The target is a nuclease from Actinomycetes.

Target sequence: MSTGGAVKSRSHRPAAVIAAIGATLTLTACLPDPSSLTPSTVGPGIDGRVVRVVDGDTVDVQIDDGPQIRVRVLGIDTPETVKPDVPVQCWGPEASRWAHQILDGAQVRLSADLAADDVDKYGRSLRYITLPGGTDYSVLAAGEGMAREYPSHPTPLTKSAEIIAAQSNARSGQVGLWGPPCNGKSEN

Starting binder sequence: MEKVESEEDVERLKELYKEAVKAGDRDKSLEYLRLLHAAGPNPENSALIREAFAEKDEEQAAKQ

Folding the sequences together gives this model.
């Protein structure tokens, strides 16, 4: 379980996040929902369409009027399904089918996080995916028990608290990989 | 958001979930699964997910 995702090549950067945690400032116009409490460290995003799901945390996206890029989804790690020399992890096939249904052909918005590198050592863009309707895919996947939270170091991701909370709820409710038969275990 | 009030409501949600998966309706499939999870831990929910995608595959094969 714990080693499924790529570690950012520059995870040791001391880049401050930042006094922008001043998201606790009370602006009069609107108080964002909990999922957007720190919007100043997540960019406005770039629109695209998912053209291929590699697995539940890796997709290819055709940027509107731009290049196709490979995205590693920030903040989560899905159970492995396709490594040629290792057994499929428990809930891997289920999480993969779910991810395909959610992501295949979806019009999405990709956003970087200043707390993370822009690109990992494999050339994948590190992004959050915003689904139609505004839902964050990482929070959704964790909350449905289709992925585990995957931290960034040394600076926590801007959405880490939301993803951790979603995972805790899924775990308590025995949702997805946290329910039978896996019960939170990666091996079958 | 609908409340889940009875065992009959849970069984209806399971059928709605499978129909949403087969139709490729991601918004409905997510909502029904969320409601099923809100009804409490249920080992049948894991099997439901597998059943839904198996039924989708059977429908797609029958159209070949």
């Amino acid at each position: 379980m714990s080693t499924g995702g790529a570690v950012k090549s520059r995870s040791h950067r001391p880049a401050a996040v930042i006094a922008a945690i001043g998201a606790t400032l009370t602006l009069t116009a609107c108080l964002p929902d909990p999922s957007s409490l720190t919007p100043s460290t997540v960019g406005p995003g770039i629109d695209g369409r998912v053209v291929r799901v590699v697995d539940g945390d890796t997709v290819d996206v055709q940027i509107d009027d731009g290049p196709q890029i490979r995205v590693r989804v920030l903040g989560i790690d899905t159970p492995e399904t396709v490594k040629p020399d290792v057994p499929v992890q428990c809930w891997g096939p289920e999480a993969s089918r779910w991810a395909h249904q959610i992501l295949d052909g979806a019009q999405v918005r990709l956003s970087a996080d200043l707390a993370a590198d822009d690109v990992d050592k494999y050339g994948r863009s590190l992004r959050y995916i915003t689904l139609p309707g505004g839902t964050d895919y990482s929070v959704l996947a964790a909350g449905e028990g289709m992925a585990r939270e995957y931290p960034s170091h040394p600076t926590p991701l801007t959405k880490s608290a939301e993803i951790i909370a979603a995972q805790s709820n899924a775990r308590s409710g025995q949702v997805g990989l946290w329910g039978p038969p896996c019960n939170g275990k990666s091996e079958n | 958001m609908e409340k889940v009030e009875s065992e009959e409501d849970v069984e209806r949600l399971k059928e709605l979930y499978k129909e949403a998966v087969k139709a490729g309706d991601r918004d409905k499939s997510l909502e029904y699964l969320r409601l099923l999870h809100a009804a409490g831990p249920n080992p049948e929910n894991s099997a439901l997910i597998r059943e839904a995608f198996a039924e989708k595959d059977e429908e797609q094969a029958a159209k070949q």

All structures and binding outcomes here are predictions from a computer model, and none has been measured in an experiment.

## Step 1: Ser46 and Arg50

What do S46H and R50Y do to the binder's third helix? Its Ser46 rests on the target's Trp91, and its Arg50 lies against the target's Glu94, forming a salt bridge.

The variant is predicted to bind far worse, and the starting design remains the running best. The model cannot place the variant with confidence. Tyrosine lacks the charge for a salt bridge, and histidine may be too large beside Trp91, so either could be responsible.

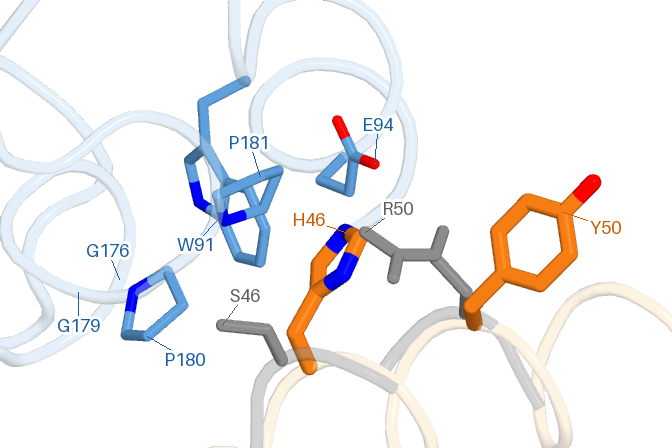
S46H and R50Y laid onto the earlier pose near Trp91 and Glu94, with old side chains in gray, new ones in orange and target residues in blue. The close-ups each come from a single predicted structure, whose polar contacts are dashed; the description keeps to bonds found in a majority of the models.

## Step 2: Arg26 and Leu30

How does the second helix take R26Q and L30F? The binder's Arg26 hydrogen-bonds to the backbone of the target's Ile102 and Asp104 and leans on Ile102 and Ala106. Leu30 sits against the target's Trp98, Ile102 and Leu140.

The modelled interface deteriorates sharply, and both replacements are dropped. No reliable pose emerges. Glutamine may lack arginine's reach to the backbone, while phenylalanine could crowd a hydrophobic patch that accommodates leucine.

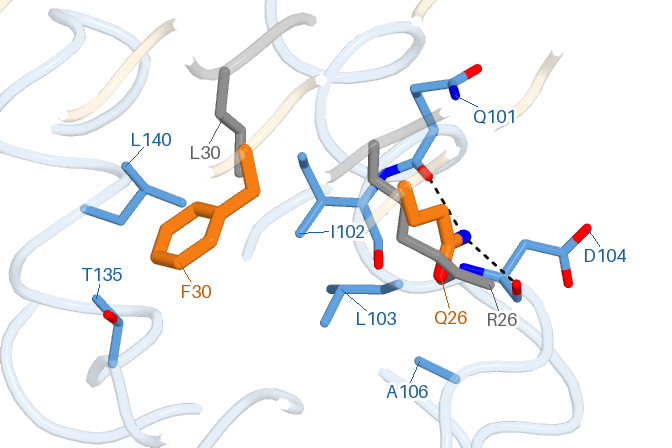
R26Q and L30F, with target residues including Ile102, Asp104 and Leu140.

## Step 3: Leu33 and His37

What about L33F and H37L, further along that helix? The binder's Leu33 only grazes the target's Glu144, while His37 rests on the target's Val175.

Predicted affinity is much higher, and this variant becomes the running best. Phe33 lies against both Glu144 and Val175, and Leu37 keeps the contact with Val175. Elsewhere, the binder's Ser46 gains contact with Gly176, and its Leu30 leaves Trp98. The ring probably fills space that leucine left open, and Leu37 offers valine a nonpolar partner, though their shares of the gain cannot be separated.

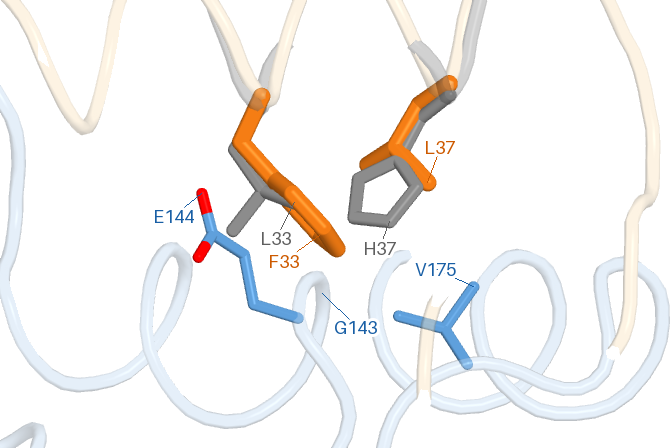
L33F and H37L near Gly143, Glu144 and Val175, with the old binder laid onto the new pose.

## Step 4: Arg34 and Asn42

Do R34Q and N42T make a difference? The binder's Arg34, in the second helix, has no stable contact with the target. Asn42, in the following loop, brushes the target's Gly173 and Gln174.

The pair is predicted to weaken binding and is not kept. Gln34 does form a hydrogen bond to the target's Glu144, and Thr42 makes the same faint contacts as asparagine. These contacts do not explain the loss, and a new hydrogen bond evidently does not guarantee a better prediction.

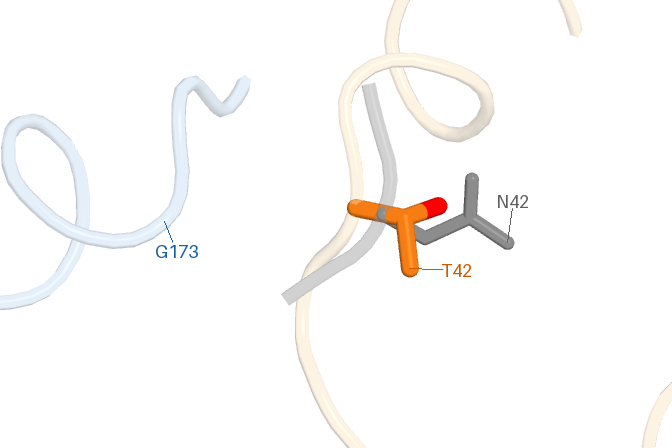
N42T beside the target's Gly173.

## Step 5: Lys3 and Arg26

What follows from K3F and R26I? Lys3, near the binder's N-terminus, makes no lasting contact with the target. Arg26 still rests on the target's Ile102 and hydrogen-bonds to the backbone there and at Asp104.

Predicted affinity is far lower, so the running best stands. The variant finds no convincing position on the target. Isoleucine's side chain cannot donate hydrogen bonds, which makes R26I the likelier cause, although K3F is not tested alone.

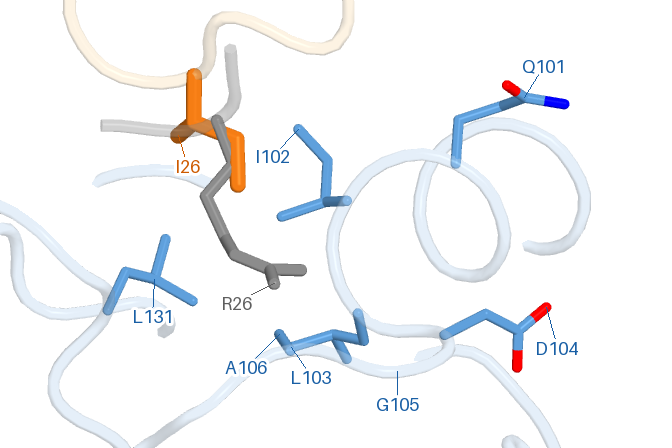
R26I, with target residues including Ile102, Asp104 and Ala106.

## Step 6: Leu30, Asn42 and Glu58

How do L30I, N42T and E58A fare together? The binder's Leu30 touches the target's Ile102 and Leu140, Asn42 skims Gly173 and Gln174, and Glu58 in the third helix has no steady partner on the target.

The set is predicted to be tolerated, with binding about the same, and is not adopted. Ile30 keeps leucine's partners, Thr42 also brushes Val175, and Ala58 stays out of contact. The binder's Pro43 slips off Pro180. The hydrophobic patch seems to accept either leucine or isoleucine.

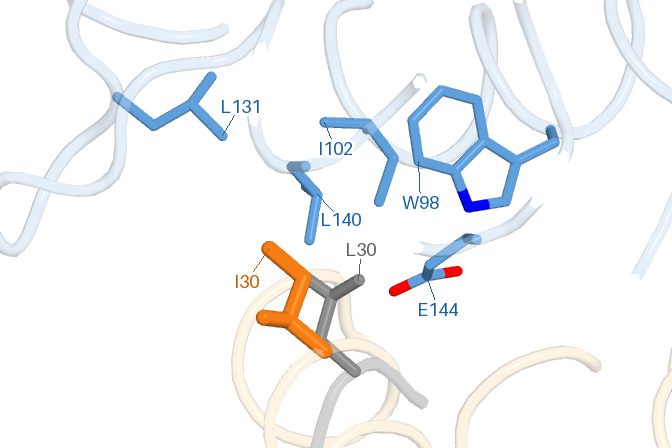
L30I, with target residues including Ile102 and Leu140.

## Step 7: Glu15 and Phe33

What is the effect of E15T with F33Y? Glu15, in the binder's first helix, does not engage the target, whereas Phe33 lies against the target's Glu144 and Val175.

The pair is predicted to be severely damaging and is discarded. The model is unsure where this variant sits. Tyrosine's added hydroxyl may find neither room nor a partner, though threonine could also make the first helix less stable.

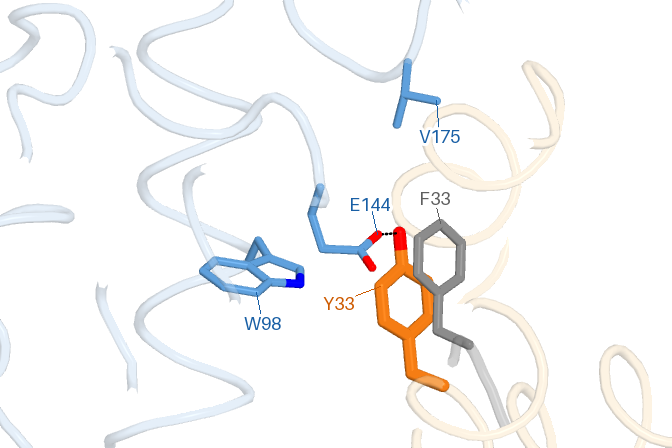
F33Y among the target's Trp98, Glu144 and Val175.

## Step 8: Glu8, Phe33 and Ser46

What happens with E8D, F33Q and S46D? The binder's Glu8, in the first helix, has no regular target contact, and Phe33 covers Glu144 and Val175. Ser46 nestles against the target's Trp91, Gly176 and Gly179, hydrogen-bonding to the backbone of Gln174 and Gly176.

The modelled interface deteriorates greatly, and none of these is kept. There is no trustworthy pose to inspect. Glutamine gives up the ring's nonpolar surface, and aspartate puts a charge in a snug site while removing serine's hydroxyl. Either might account for the drop.

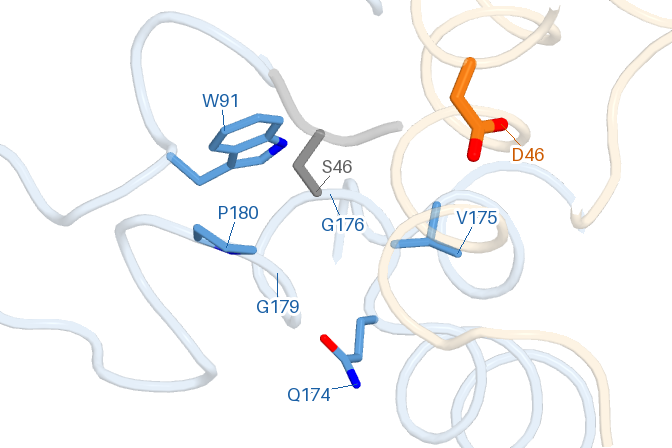
S46D laid onto the earlier pose, near Trp91, Gln174, Gly176 and Gly179.

## Step 9: Leu30, Arg34 and Asn45

What comes of combining L30I, R34Q and N45L? The binder's Leu30 rests on the target's Ile102 and Leu140. Neither Arg34 nor Asn45, in the third helix, holds a steady contact with the target.

This combination is predicted to bind better and becomes the running best. Ile30 retains both partners, Gln34 hydrogen-bonds to Glu144, and Leu45 lightly touches Val175. The binder's Pro41 and Pro43 loosen from Gly173 and Pro180, respectively.

Extra nonpolar surface near Val175 may help. However, R34Q was part of a predicted loss in step 4 and L30I part of a neutral result in step 6, so the credit belongs to the combination.

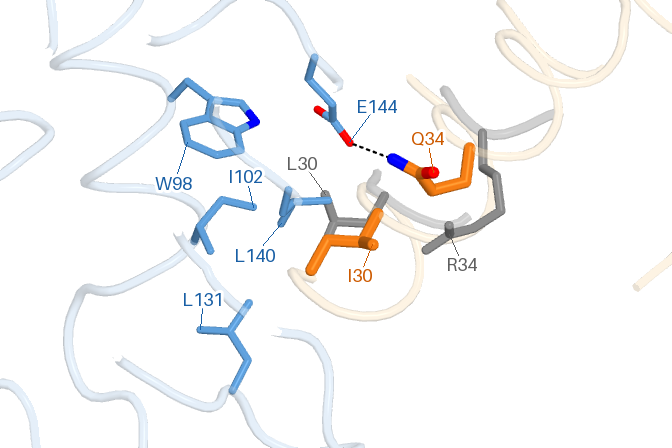
L30I and R34Q, with target residues including Ile102, Leu140 and Glu144.

## Step 10: Phe33, Pro41 and Phe53

How does the binder respond to F33I, P41D and F53V? Its Phe33 contacts the target's Glu144 and Val175, and the loop residue Pro41 just reaches Gly173. Phe53, in the third helix, lies across the target's Arg97, Trp98 and Gln101.

Predicted affinity is much lower, and the running best is unchanged. The variant cannot be positioned reliably. Trading both rings for smaller branched side chains probably leaves gaps, and losing proline may also loosen the loop.

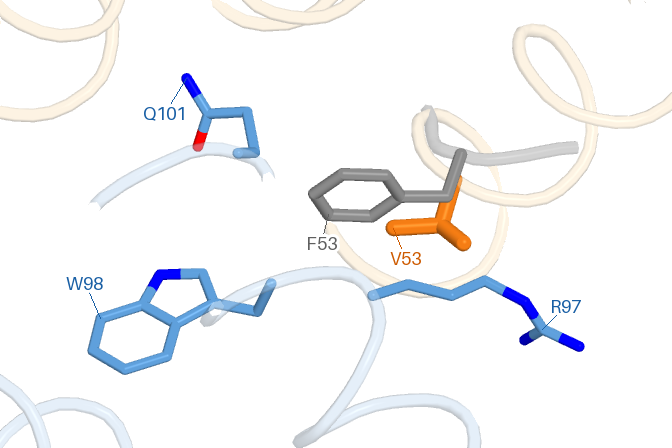
F53V beside the target's Arg97, Trp98 and Gln101.

## Step 11: Ile49 and Phe53

What do I49H and F53K bring? The binder's Ile49 sits on the target's Trp91 and Met146, a helical turn from where Phe53 meets Arg97, Trp98 and Gln101.

They are predicted to weaken binding greatly and are set aside. The binder's placement becomes uncertain. Both make a hydrophobic face more polar, and lysine would also bring a positive charge close to Arg97.

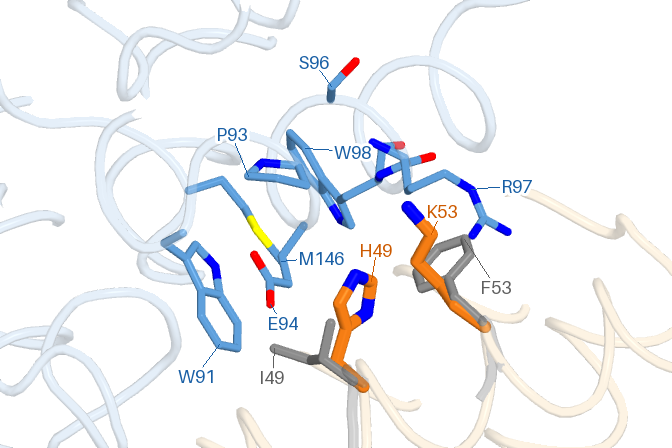
I49H and F53K laid onto the earlier pose, near Trp91, Arg97, Trp98 and Met146.

## Step 12: Ile30, Gln34 and Phe53

Where do I30S, Q34R and F53Y lead? The binder's Ile30 touches the target's Ile102 and Leu140, Gln34 hydrogen-bonds to Glu144, and Phe53 rests on Arg97, Trp98 and Gln101.

The result is predicted to bind far worse and is not retained. No dependable pose is found. Earlier designs had well-defined poses with Arg34, so suspicion falls mainly on serine, which offers the hydrophobic patch little, and on tyrosine's extra hydroxyl.

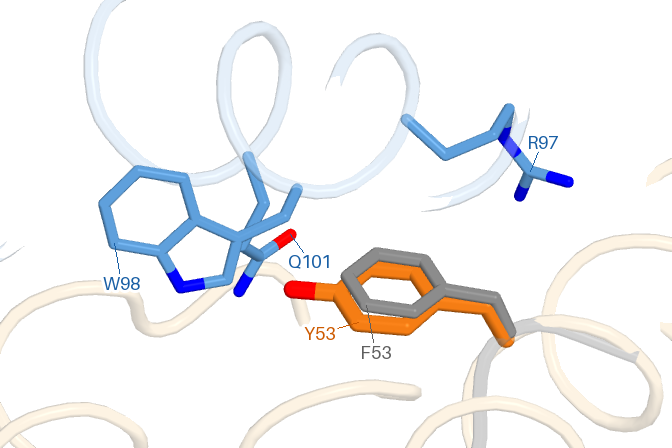
F53Y laid onto the earlier pose beside Arg97, Trp98 and Gln101.

## Step 13: Arg26 and Phe53

What if R26Y accompanies F53Y? The binder's Arg26 hydrogen-bonds to the backbone of the target's Ile102 and Asp104 and touches Ile102 and Ala106. Phe53 lies on Arg97, Trp98 and Gln101.

Together they are predicted to be highly damaging, and the running best holds. The model settles on no clear arrangement. A rigid tyrosine probably cannot reproduce arginine's backbone bonds, but F53Y also appears in the previous loss and could contribute.

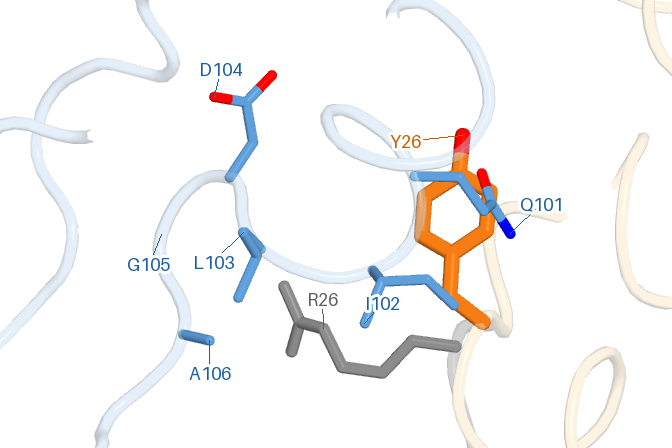
R26Y laid onto the earlier pose, near Ile102, Asp104 and Ala106.

## Step 14: Ala20, Ser29 and Pro43

Do A20R, S29V and P43L matter? The binder's Ala20, in the first helix, grazes the target's Gln101. Ser29, in the second, skims Gln101 and Ile102, and the loop residue Pro43 brushes Gln174 and Pro180.

Predicted affinity is essentially unchanged, and the variant is not carried forward. Val29 settles against Gln101, while Arg20 and Leu43 make no stable contact. The binder's Val21, Leu45 and Arg50 gain contact with Gln101, Val175 and Pro181, respectively, but its Lys56 loses a hydrogen bond to Gln101. These gains and losses may cancel.

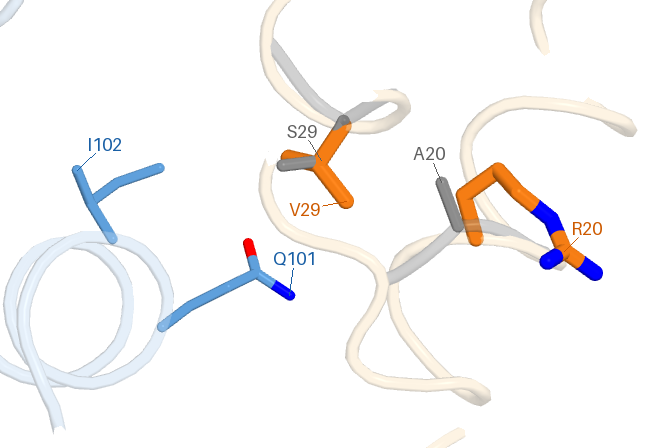
S29V and A20R near the target's Gln101 and Ile102.

## Step 15: Ala20 and Ile49

How do A20L and I49T play out? The binder's Ala20 is only just in touch with the target's Gln101, while Ile49 rests on Trp91 and Met146.

The modelled interface deteriorates badly, and the pair is dropped. Leu20 has no steady contact, and Thr49 leaves Trp91 and only grazes Met146. The binder shifts: Arg26 loses its backbone bond to Ile102, Ile30 leaves Leu140, and Phe33 leaves Val175. Arg26 now touches Gly105, and Ser29 leans on and hydrogen-bonds to Gln101, but these do not compensate. The smaller, more polar threonine plausibly removes a hydrophobic support, though A20L may contribute.

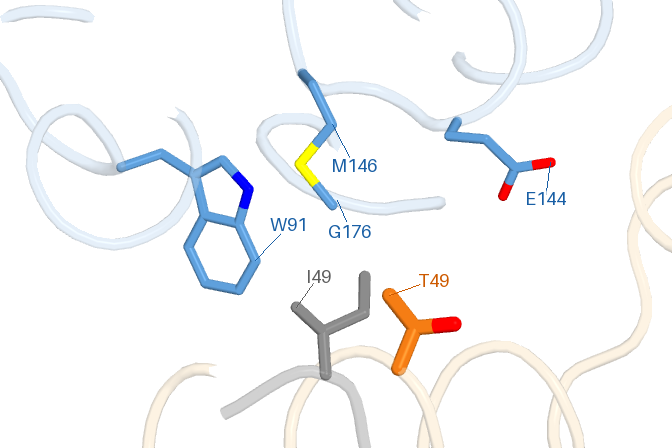
I49T, with target residues including Trp91 and Met146.

## Step 16: Ser29, Gly40 and Ala47

What changes with S29L, G40Q and A47E? The binder's Ser29 lightly touches the target's Gln101 and Ile102. Gly40 in the loop and Ala47 in the third helix have no steady target partners.

The variant is predicted to bind worse, leaving the running best in place. Leu29 lies against Gln101, while Gln40 and Glu47 remain out of contact. Backbone hydrogen bonds appear between the binder's Val21 and the target's Gln101, and between Ser46 and the target's Gln174, and Arg50 reaches Pro181. The contacts do not account for the decline, though replacing glycine might strain the loop.

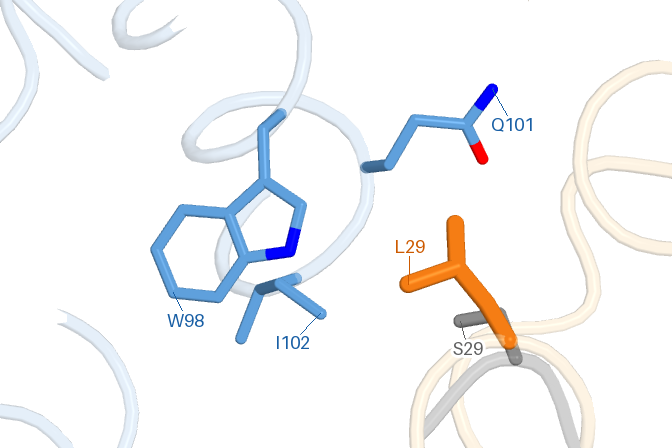
S29L beside the target's Trp98, Gln101 and Ile102.

## Step 17: Phe33 and Phe53

What does pairing F33Y with F53K do? The binder's Phe33 lies against the target's Glu144 and Val175, and Phe53 against Arg97, Trp98 and Gln101.

Predicted affinity is far lower, and neither replacement is kept. The model has no confidence in any placement. Each has appeared in an earlier large loss, consistent with both sites preferring a nonpolar ring.

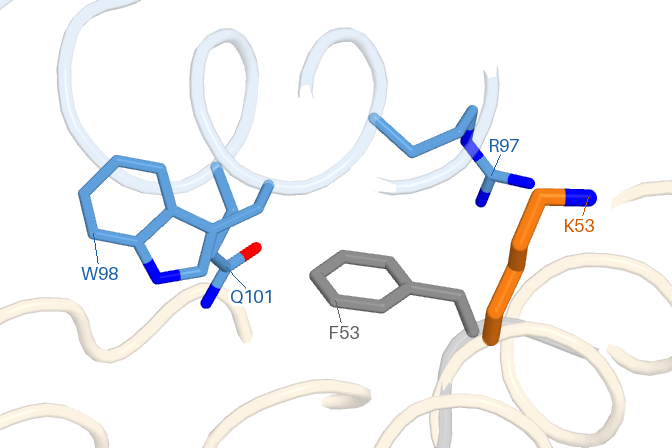
F53K laid onto the earlier pose beside Arg97, Trp98 and Gln101.

## What this target wants from a binder

The best design overall comes from step 9 and carries L30I, L33F, R34Q, H37L and N45L. It is predicted to bind far better than the starting design, with a confidently modelled interface.

Final binder sequence: MEKVESEEDVERLKELYKEAVKAGDRDKSIEYFQLLLAAGPNPELSALIREAFAEKDEEQAAKQ

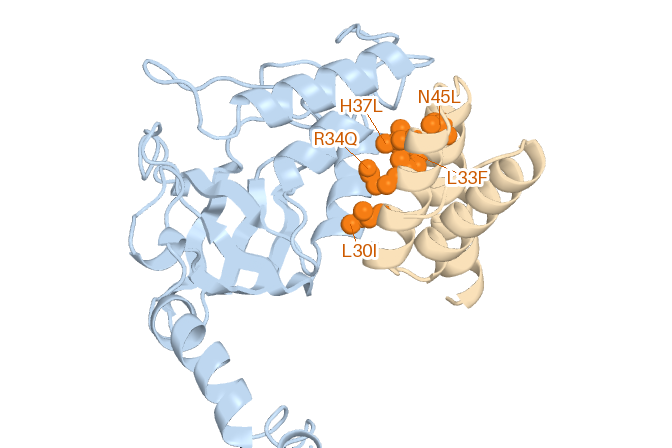
The whole final complex, with the target in pale blue, the binder in pale orange and side chains that differ from the start as orange spheres.

On the binder's second helix, the predictions favor Arg26 for bonding to the target's backbone at Ile102 and Asp104, and leucine or isoleucine at position 30 against Ile102 and Leu140. They favor Phe33 together with Leu37 around the target's Val175. Gln34, which bonds to Glu144, and Leu45 on the third helix are supported only in combination with Ile30.

On the third helix, they favor a small Ser46 beside the target's Trp91 and Gly176, a hydrophobic Ile49 on Trp91 and Met146, and Phe53 across Arg97, Trp98 and Gln101. Polar links complete that face: the binder's Arg50 and Asp57 form salt bridges with Glu94 and Arg97, and its Lys56 hydrogen-bonds to Gln101. Lys56 and Asp57 are never varied.

The predictions argue against replacing Arg26 or Arg50, enlarging or charging position 46, and putting polar residues at 30 or 49. They also disfavor exchanging either phenylalanine for something smaller or more polar, even tyrosine. Since every step changes several residues, these preferences are inferred from combinations. Added contacts at the edge, such as those around position 29, bring no predicted gain in the variants tried.